Improving a nanobody against a Chloroflexota protein, step by step

The target is a virulence factor domain-containing protein from Chloroflexota, and the sequence may be just one domain of it: MATIRIMYWKEIPVQIQILDGPNSKSIQLDSRFQEGVDAIAMFDGSAGTDAYIDSWHWGKEQNITTNAETESKNLADQYNKNFPNDFVKRIRDLHRSGTRKPSPGAVDHWLN

Its site spans strands, helices and loops, with aromatic and aliphatic side chains alongside several acidic ones. The binder is a nanobody (VHH), which starts as: QVQLVESGGGLVQAGGSLRLSCAASERTFSEYVMGWFRQAPGKEREFVAAIFWTGGRTDYADSVKGRFTISRDNNKNTISLQMNSLKPEDTAVYYCAAKRIQSGGSGRESDKHWGQGTQVTVSS

Predicted structure:
């Protein structure tokens, strides 16, 4: 039985992990996600501090009942294609307005 | 429980180089973020560098950018810190650290695992 989980830096997804017993496999999302982490970490003061290392978290695990490779690839494609191109700006706006929730999954609704 | 063992510290002249190494007792890279911290006498421990599971992604304190390079060897379960252009201000005990990636949005200082430290002394 396999599970999928997403690695986040605060609310920003960066990687999909497939867990199959003791084995794991990872799919890196497009580079724009890690670049977004860098930009937000500079903006919110996390860069170069403990906060940067302390803010990596897993999202909720999903059980896979079909082909894990196909499902994980489809999930990665969904993020790469549908996650807003302006998500860095959106996060900055939320932060300035005091409504930012810097936690895993908080902005996944932006996929649609 | 992960155990971390640092090596490679020593005495070096200003402008010199050292390479630190940290061996982990168990597989760390899929479940941990790893990095280096340092503590000079009378000062708080400060972040130096971190490296992440996704390969080339690194972060550095401003004071060491361009001089230090963190790297990893997943097969040997080690991370290294190449320290170039060393200054007397770099004198400190250097600690390897591993933080398990947790579910949820909160990390706690007690979740880091620390090595014993290795002394780096840079003479002027």
């Amino acid at each position: 039985m396999a599970t999928i989980r997403i690695m986040y830096w605060k609310e920003i997804p960066v990687q999909i992990q497939i867990l199959d017993g003791p084995n794991s496999k990872s799919i890196q999302l497009d580079s724009r996600f890690q670049e977004g982490v860098d930009a937000i970490a500079m903006f919110d003061g996390s860069a170069g501090t403990d906060a940067y290392i302390d803010s990596w978290h897993w999202g909720k695990e999903q059980n896979i009942t079909t082909n894990a490779e196909t499902e994980s690839k489809n999930l990665a494609d969904q993020y790469n294609k549908n996650f807003p191109n302006d998500f860095v700006k959106r996060i900055r706006d939320l932060h300035r307005s005091g409504t930012r929730k810097p936690s895993p999954g908080a902005v996944d609704h932006w996929l649609n | 429980q992960v155990q971390l063992v640092e090596s490679g510290g020593g005495l070096v002249q200003a402008g010199g180089s050292l390479r630190l190494s940290c061996a982990a007792s168990e597989r760390t890279f899929s479940e941990y973020v790893m990095g280096w911290f340092r503590q000079a006498p009378g000062k708080e421990r400060e972040f130096v560098a971190a490296i992440f599971w996704t390969g080339g992604r690194t972060d550095y304190a401003d004071s060491v950018k361009g001089r230090f390079t963190i790297s990893r060897d997943n097969n040997k379960n080690t991370i290294s810190l190449q320290m170039n252009s060393l200054k007397p201000e770099d004198t400190a005990v250097y600690y390897c650290a591993a933080k398990r990636i947790q579910s949820g949005g909160s990390g706690r200082e007690s979740d880091k695992h620390w090595g014993q430290g290795t002394q780096v002394t840079v003479s002027s």

Nothing here is measured: the structures are predictions, and every outcome is inferred from them. Residues are numbered sequentially along each chain, without an antibody numbering scheme.

At the start, the binder's CDR3 loop lies against target strand residues W56, H57 and W58, while CDR2 reaches target Q34, D38 and Y52. Binder V33 in CDR1 meets target I53 and W56, and framework residues F37 and F47 cover target G48 to D50. Each step mutates the running best, initially this design.

Step 1 makes S30N+I101F, and predicted binding is much weaker. Binder S30 in CDR1 only grazes target Q17 and W58, whereas I101 in CDR3 nestles among target M7, W56, H57 and W58 and hydrogen-bonds to W58 through its backbone. The mutant cannot be placed reliably, so its contacts are unknown. A rigid phenyl ring may fit poorly here, though neither mutation is tested alone. Both are dropped.

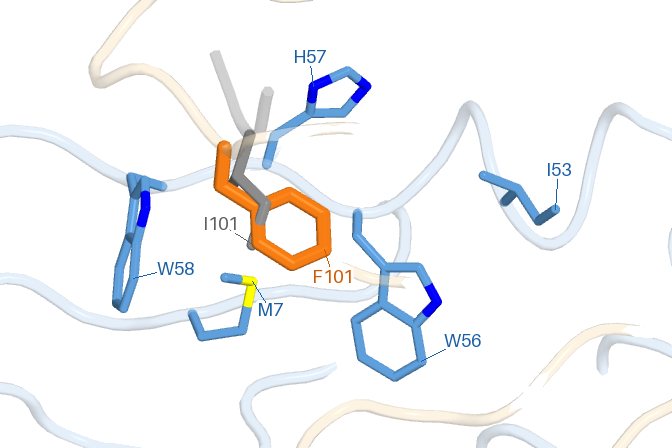
I101F beside target M7, W56, H57 and W58, with the old side chain gray, the new one orange and target residues blue. Only one of the repeated predictions is pictured each time, with dashes for its possible hydrogen bonds; the text goes by what most predictions agree on, which may be fewer bonds.

Step 2, V33Y+G107E, leaves the nanobody far less likely to bind, by the model. Binder V33 rests against target I53 and W56, and G107 in CDR3 brushes target D54 and H57. No dependable complex emerges. Tyrosine could crowd the space valine fills, or glutamate could be repelled by target D54. The starting design stays.

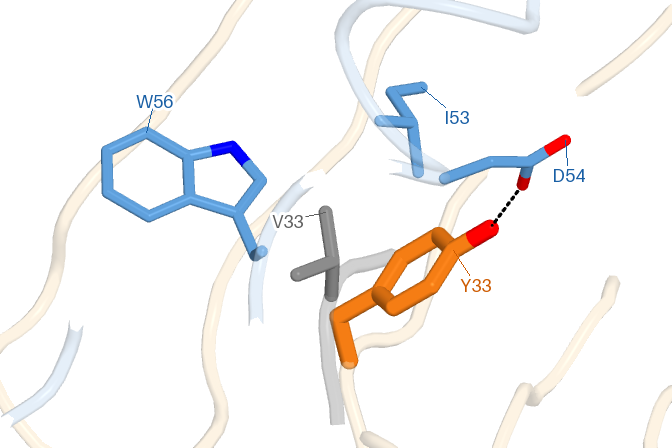
V33Y with target I53, D54 and W56.

Step 3 makes R57G in CDR2, and the modelled interaction gets stronger. Arginine contacts target Q34, forms a salt bridge with D38 and hydrogen-bonds to Y52; glycine offers only a backbone hydrogen bond to Q34. Its neighbours also change partners: binder A50 gains target Y52, binder F52 trades that tyrosine for target M7 and Q15, and binder W53 leaves M7. Removing the long side chain may let CDR2 settle more comfortably. R57G joins the running best.

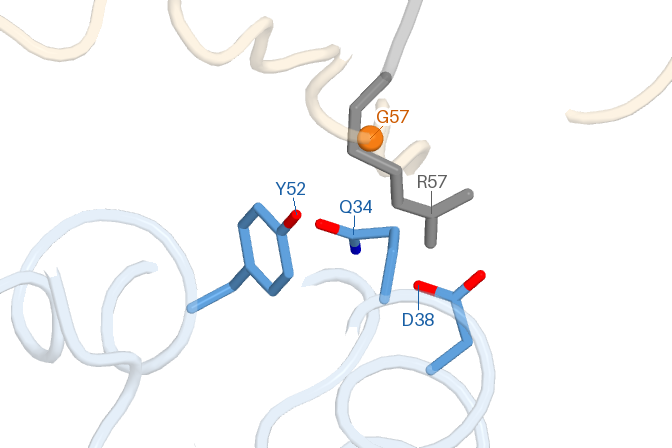
R57G with target Q34, D38 and Y52.

With G55A+I101Y in step 4, predicted binding is far weaker. Binder position 55 in CDR2 goes from skimming target Q28 to also skimming V14, Q15 and Q34. Binder Y101 keeps target M7, W56 and W58 but loses H57 and the backbone hydrogen bond, and binder F52 loses target Q15. The larger ring may displace the CDR3 backbone, though alanine could share the blame. Neither is kept.

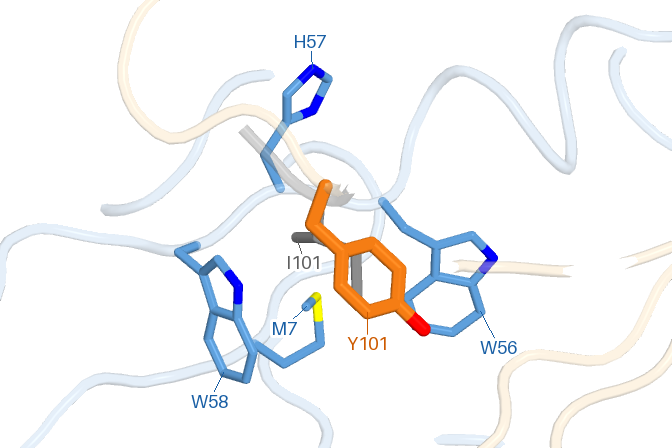
I101Y among target M7, W56, H57 and W58.

Step 5 tries I101R alone, and the modelled interaction gets much weaker. There is no trustworthy structure to compare with isoleucine's fit against target M7, W56 and W58. A long, charged side chain probably suits this largely nonpolar patch badly, since burying charge means stripping away water. Isoleucine stays.

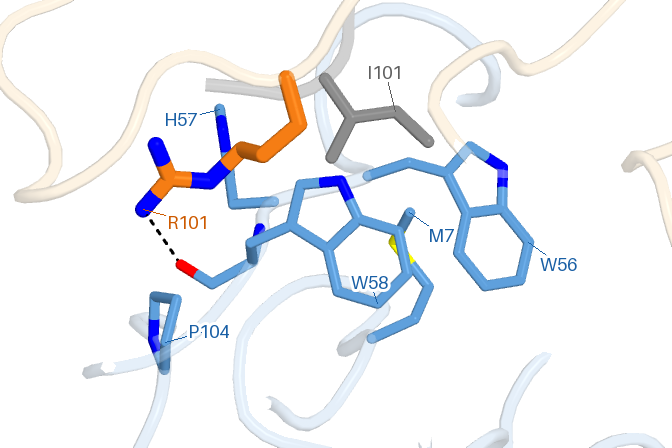
I101R with target M7, W56, H57, W58 and P104.

Step 6, R27N+G57D, makes the design less likely to bind, by the model. Binder position 27 in CDR1 has no lasting target contact with either residue. At binder position 57, aspartate leans on target Q34 but gives up glycine's backbone hydrogen bond. That makes G57D the likelier cause, without proving it. Both are discarded.

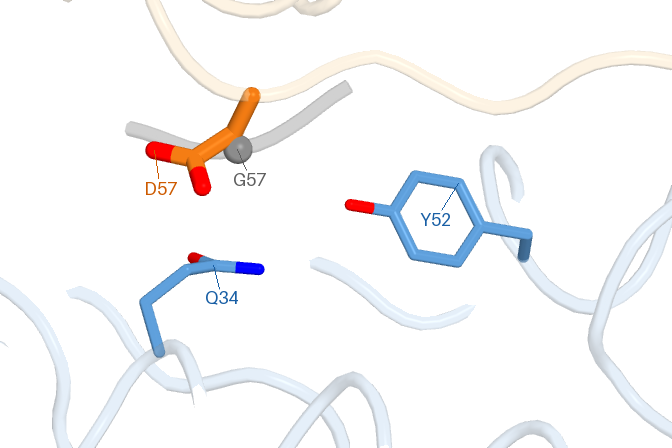
G57D near target Q34 and Y52.

Step 7 introduces G104A in CDR3, and predicted binding is stronger. Both glycine and alanine form a backbone-to-backbone hydrogen bond with target W58, but alanine also meets target P104. Its methyl group seems to add nonpolar contact without disturbing the backbone pairing. The running best now carries R57G+G104A.

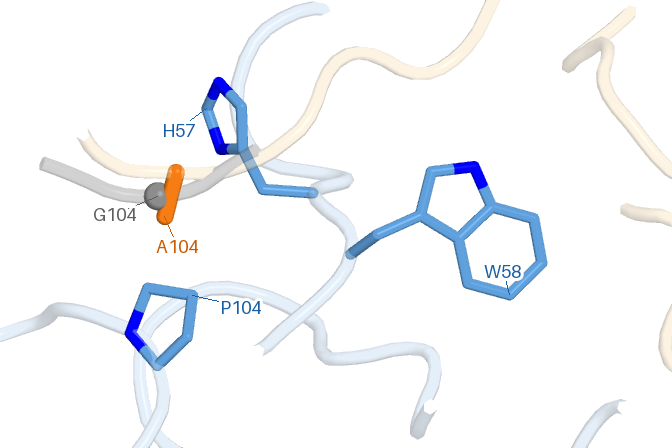
G104A with target H57, W58 and P104.

In step 8, G57K+D59E weakens the modelled interaction. Binder G57, by now only brushing target Q34, becomes a lysine that forms a salt bridge with target D38. Binder D59 in CDR2 contacts target A47 and Y52 and hydrogen-bonds to the G48 backbone; glutamate keeps the latter two but brings its negative charge near D38. Elsewhere, binder V33 loses target W56, and target H57 loses a hydrogen bond with binder E109 while gaining contact with A104. The new salt bridge apparently cannot offset the costs, and the pair is dropped.

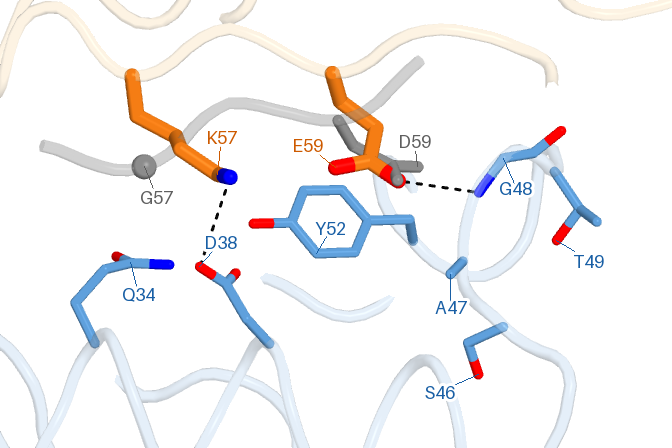
G57K+D59E with target Q34, D38, A47, G48 and Y52.

Step 9 makes K112G in CDR3, and predicted binding is weaker. Lysine forms a salt bridge with target D54, while glycine makes no stable contact, and binder E109 again loses its hydrogen bond to target H57. This acidic helix appears to benefit from a polar partner, so lysine stays.

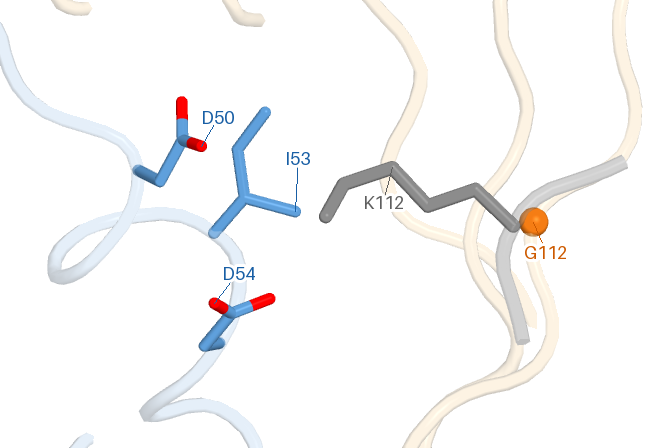
K112G beside target D50, I53 and D54.

After E31R+D59Q in step 10, the design is much less likely to bind, by the model. Reversing the charge of binder E31 in CDR1 removes its salt bridge with target R5. Binder Q59 stays against target Y52 and hydrogen-bonds to D38, but leaves A47 and the G48 backbone. Binder E109 also loses its bond to target H57. Either mutation could account for the decline, and neither is retained.

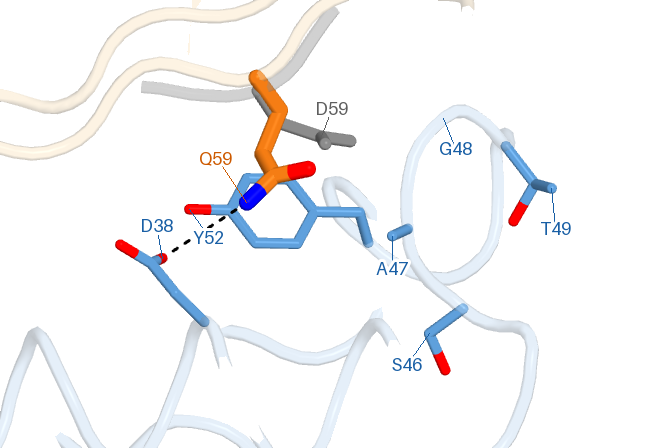
D59Q with target D38, A47, G48 and Y52.

Step 11 tests I101M, and the modelled interaction gets weaker. Methionine preserves the backbone hydrogen bond and the contacts with target M7, W56 and W58, but misses H57. Being hydrophobic seems insufficient here; isoleucine's compact, branched shape probably matters too. The running best is unchanged.

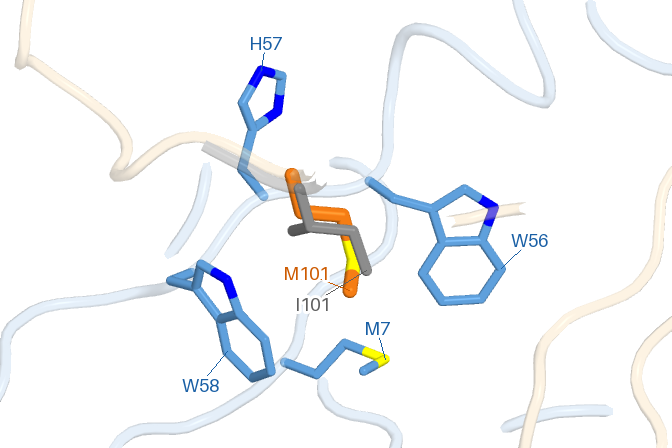
I101M among target M7, W56, H57 and W58.

Step 12 combines S30F+G57E and gives weaker predicted binding. Binder F30, like serine, only skims the target around Q17, S24 and W58. Binder E57 reaches target Q28 and Q34, but binder D59 loses target A47 and the G48 hydrogen bond and sits near the like-charged D38. That disruption may outweigh new contacts from binder F47 to target Y52 and binder D62 to target M42. Both mutations are set aside.

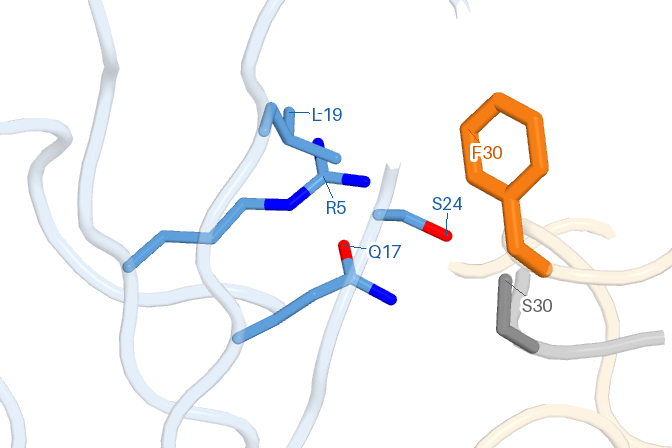
S30F near target R5, Q17, L19 and S24.

Step 13 makes F52Y+I101T, and the modelled interaction gets far weaker. Binder position 52 in CDR2 touches target W56 with either ring. Binder T101 keeps target M7, H57 and W58 but loses W56 and the backbone hydrogen bond. Threonine is branched like isoleucine, yet smaller and more polar, so it is the likelier source of the loss. Neither mutation is carried forward.

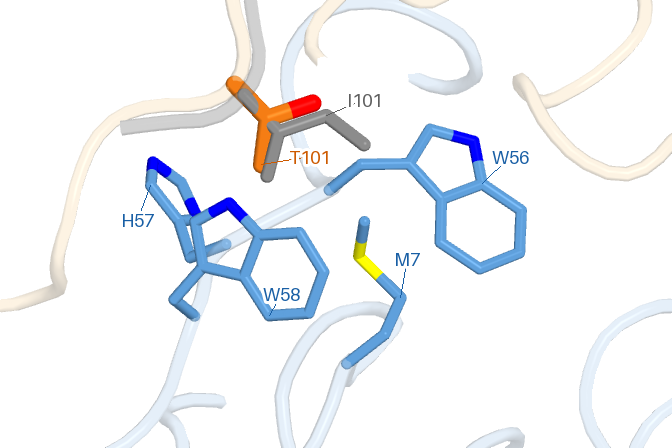
I101T with target M7, W56, H57 and W58.

Step 14 makes F52L+G105Y, and the design is far more likely to bind, by the model. Binder F52 at this point contacts only target W56, while leucine also reaches M7. In CDR3, binder Y105 lies against target G59 and K60, where glycine has no steady partner. Hydrogen bonds also appear from binder S30 to target S24 and from the binder T54 backbone to target Q15. A closer CDR2 fit and a wider CDR3 footprint may both help, but their shares cannot be separated. Both mutations join the running best.

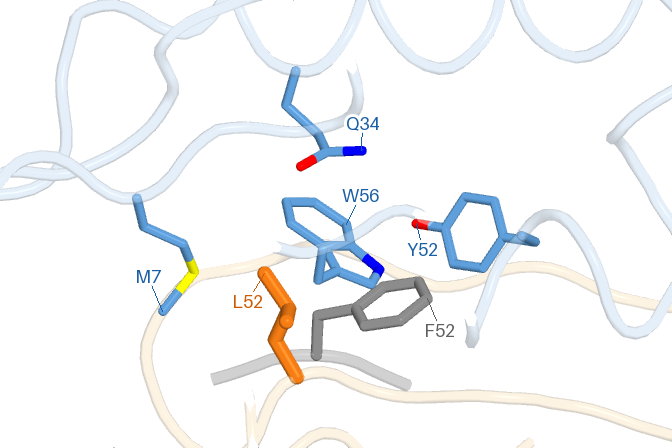
F52L with target M7, Q34, Y52 and W56.

With E109V+K112Y in step 15, predicted binding is about the same. Binder V109 gives up glutamate's hydrogen bond and contact with target H57. Binder Y112 replaces lysine's salt bridges to target D50 and D54 with contact to I53 and a hydrogen bond to D54, while binder K99 stops packing against D54. Gains and losses may roughly cancel, and the running best stays as it is.

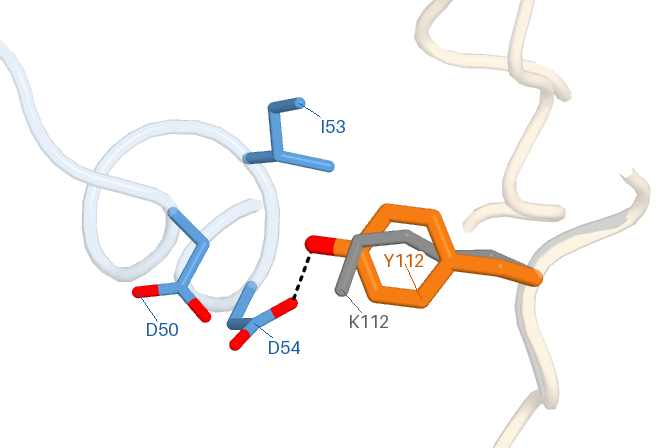
K112Y beside target D50, I53 and D54.

Step 16 tries L52G+G57A, and the modelled interaction gets weaker. Binder G52 loses leucine's contacts with target M7 and W56. Binder A57 rests on target Q34 and W56, where glycine only grazes Q34 and Y52, and binder W53 regains target M7. However, the hydrogen bonds gained in step 14 vanish, as does binder E31's contact with target W58. The neighbours seem unable to replace leucine, and the pair is rejected.

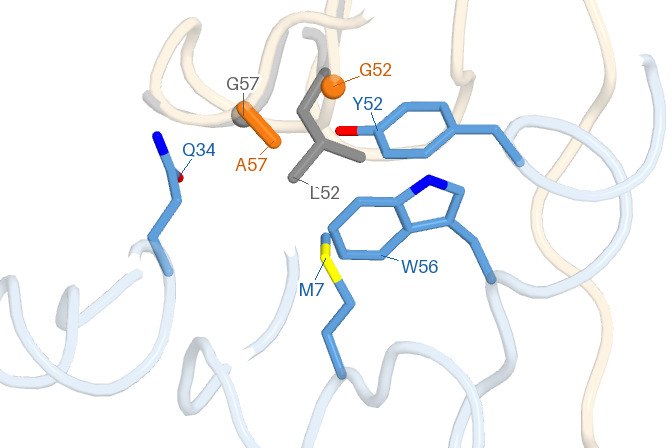
L52G+G57A with target M7, Q34, Y52 and W56.

Step 17 makes D59I, and predicted binding is much weaker. Isoleucine contacts target D38 and Y52, but loses A47 and has no side-chain oxygen to hydrogen-bond with the G48 backbone. Binder F47 gains target Y52, while binder T54 loses its backbone bond to target Q15. This single mutation suggests that aspartate's polar anchor is worth more than extra nonpolar contact. D59 stays.

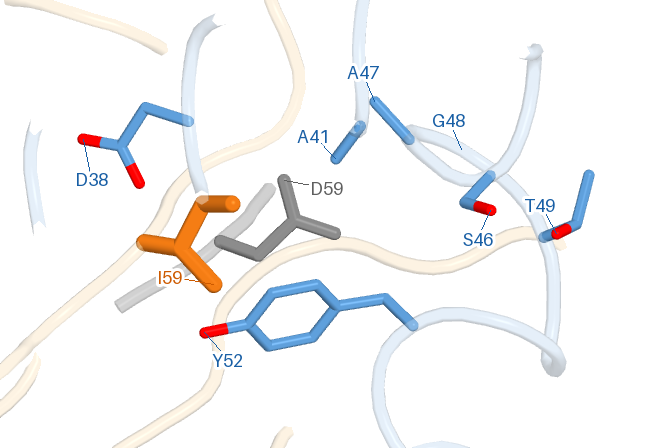
D59I with target D38, A47, G48 and Y52.

The overall best is the design from step 14, carrying F52L+R57G+G104A+G105Y. Its interface is confidently modelled, and its predicted binding is far stronger than the starting design's. Its sequence is: QVQLVESGGGLVQAGGSLRLSCAASERTFSEYVMGWFRQAPGKEREFVAAILWTGGGTDYADSVKGRFTISRDNNKNTISLQMNSLKPEDTAVYYCAAKRIQSAYSGRESDKHWGQGTQVTVSS

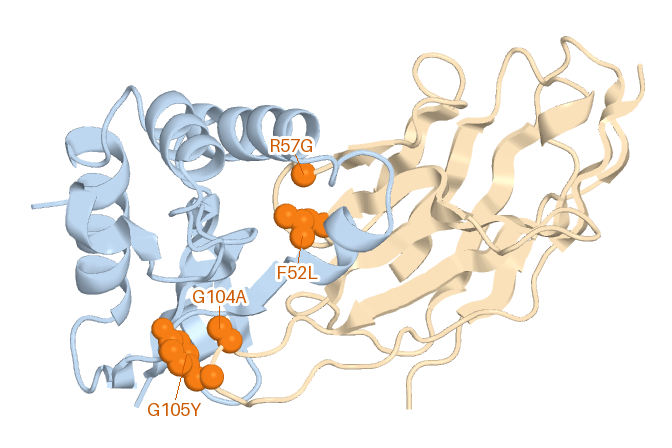
The whole final complex, with the target pale blue, the binder pale orange and side chains that differ from the start as orange spheres.

The predictions favor a binder that covers target M7, W56 and W58 with well-fitted aliphatic side chains and pairs its CDR3 backbone with W58. Binder position 101 prefers isoleucine: methionine and arginine each weaken predicted binding alone, and phenylalanine, tyrosine and threonine appear only in losing pairs. Around it, the model favors a small alanine at binder position 104, and L52 together with Y105, while V33, F37 and F47 cover target I53.

At the polar edges, the predictions favor binder D59 for its bond to the target G48 backbone, and a partner for target D54 at binder position 112, either lysine or possibly tyrosine. Binder E31 opposite target R5 also looks worth keeping. Glycine does best at binder position 57, though only its comparison with arginine is isolated. The changes to avoid are charge or extra bulk at 101, removing the side chain at 112 or probably 52, and new contacts that cost existing backbone hydrogen bonds.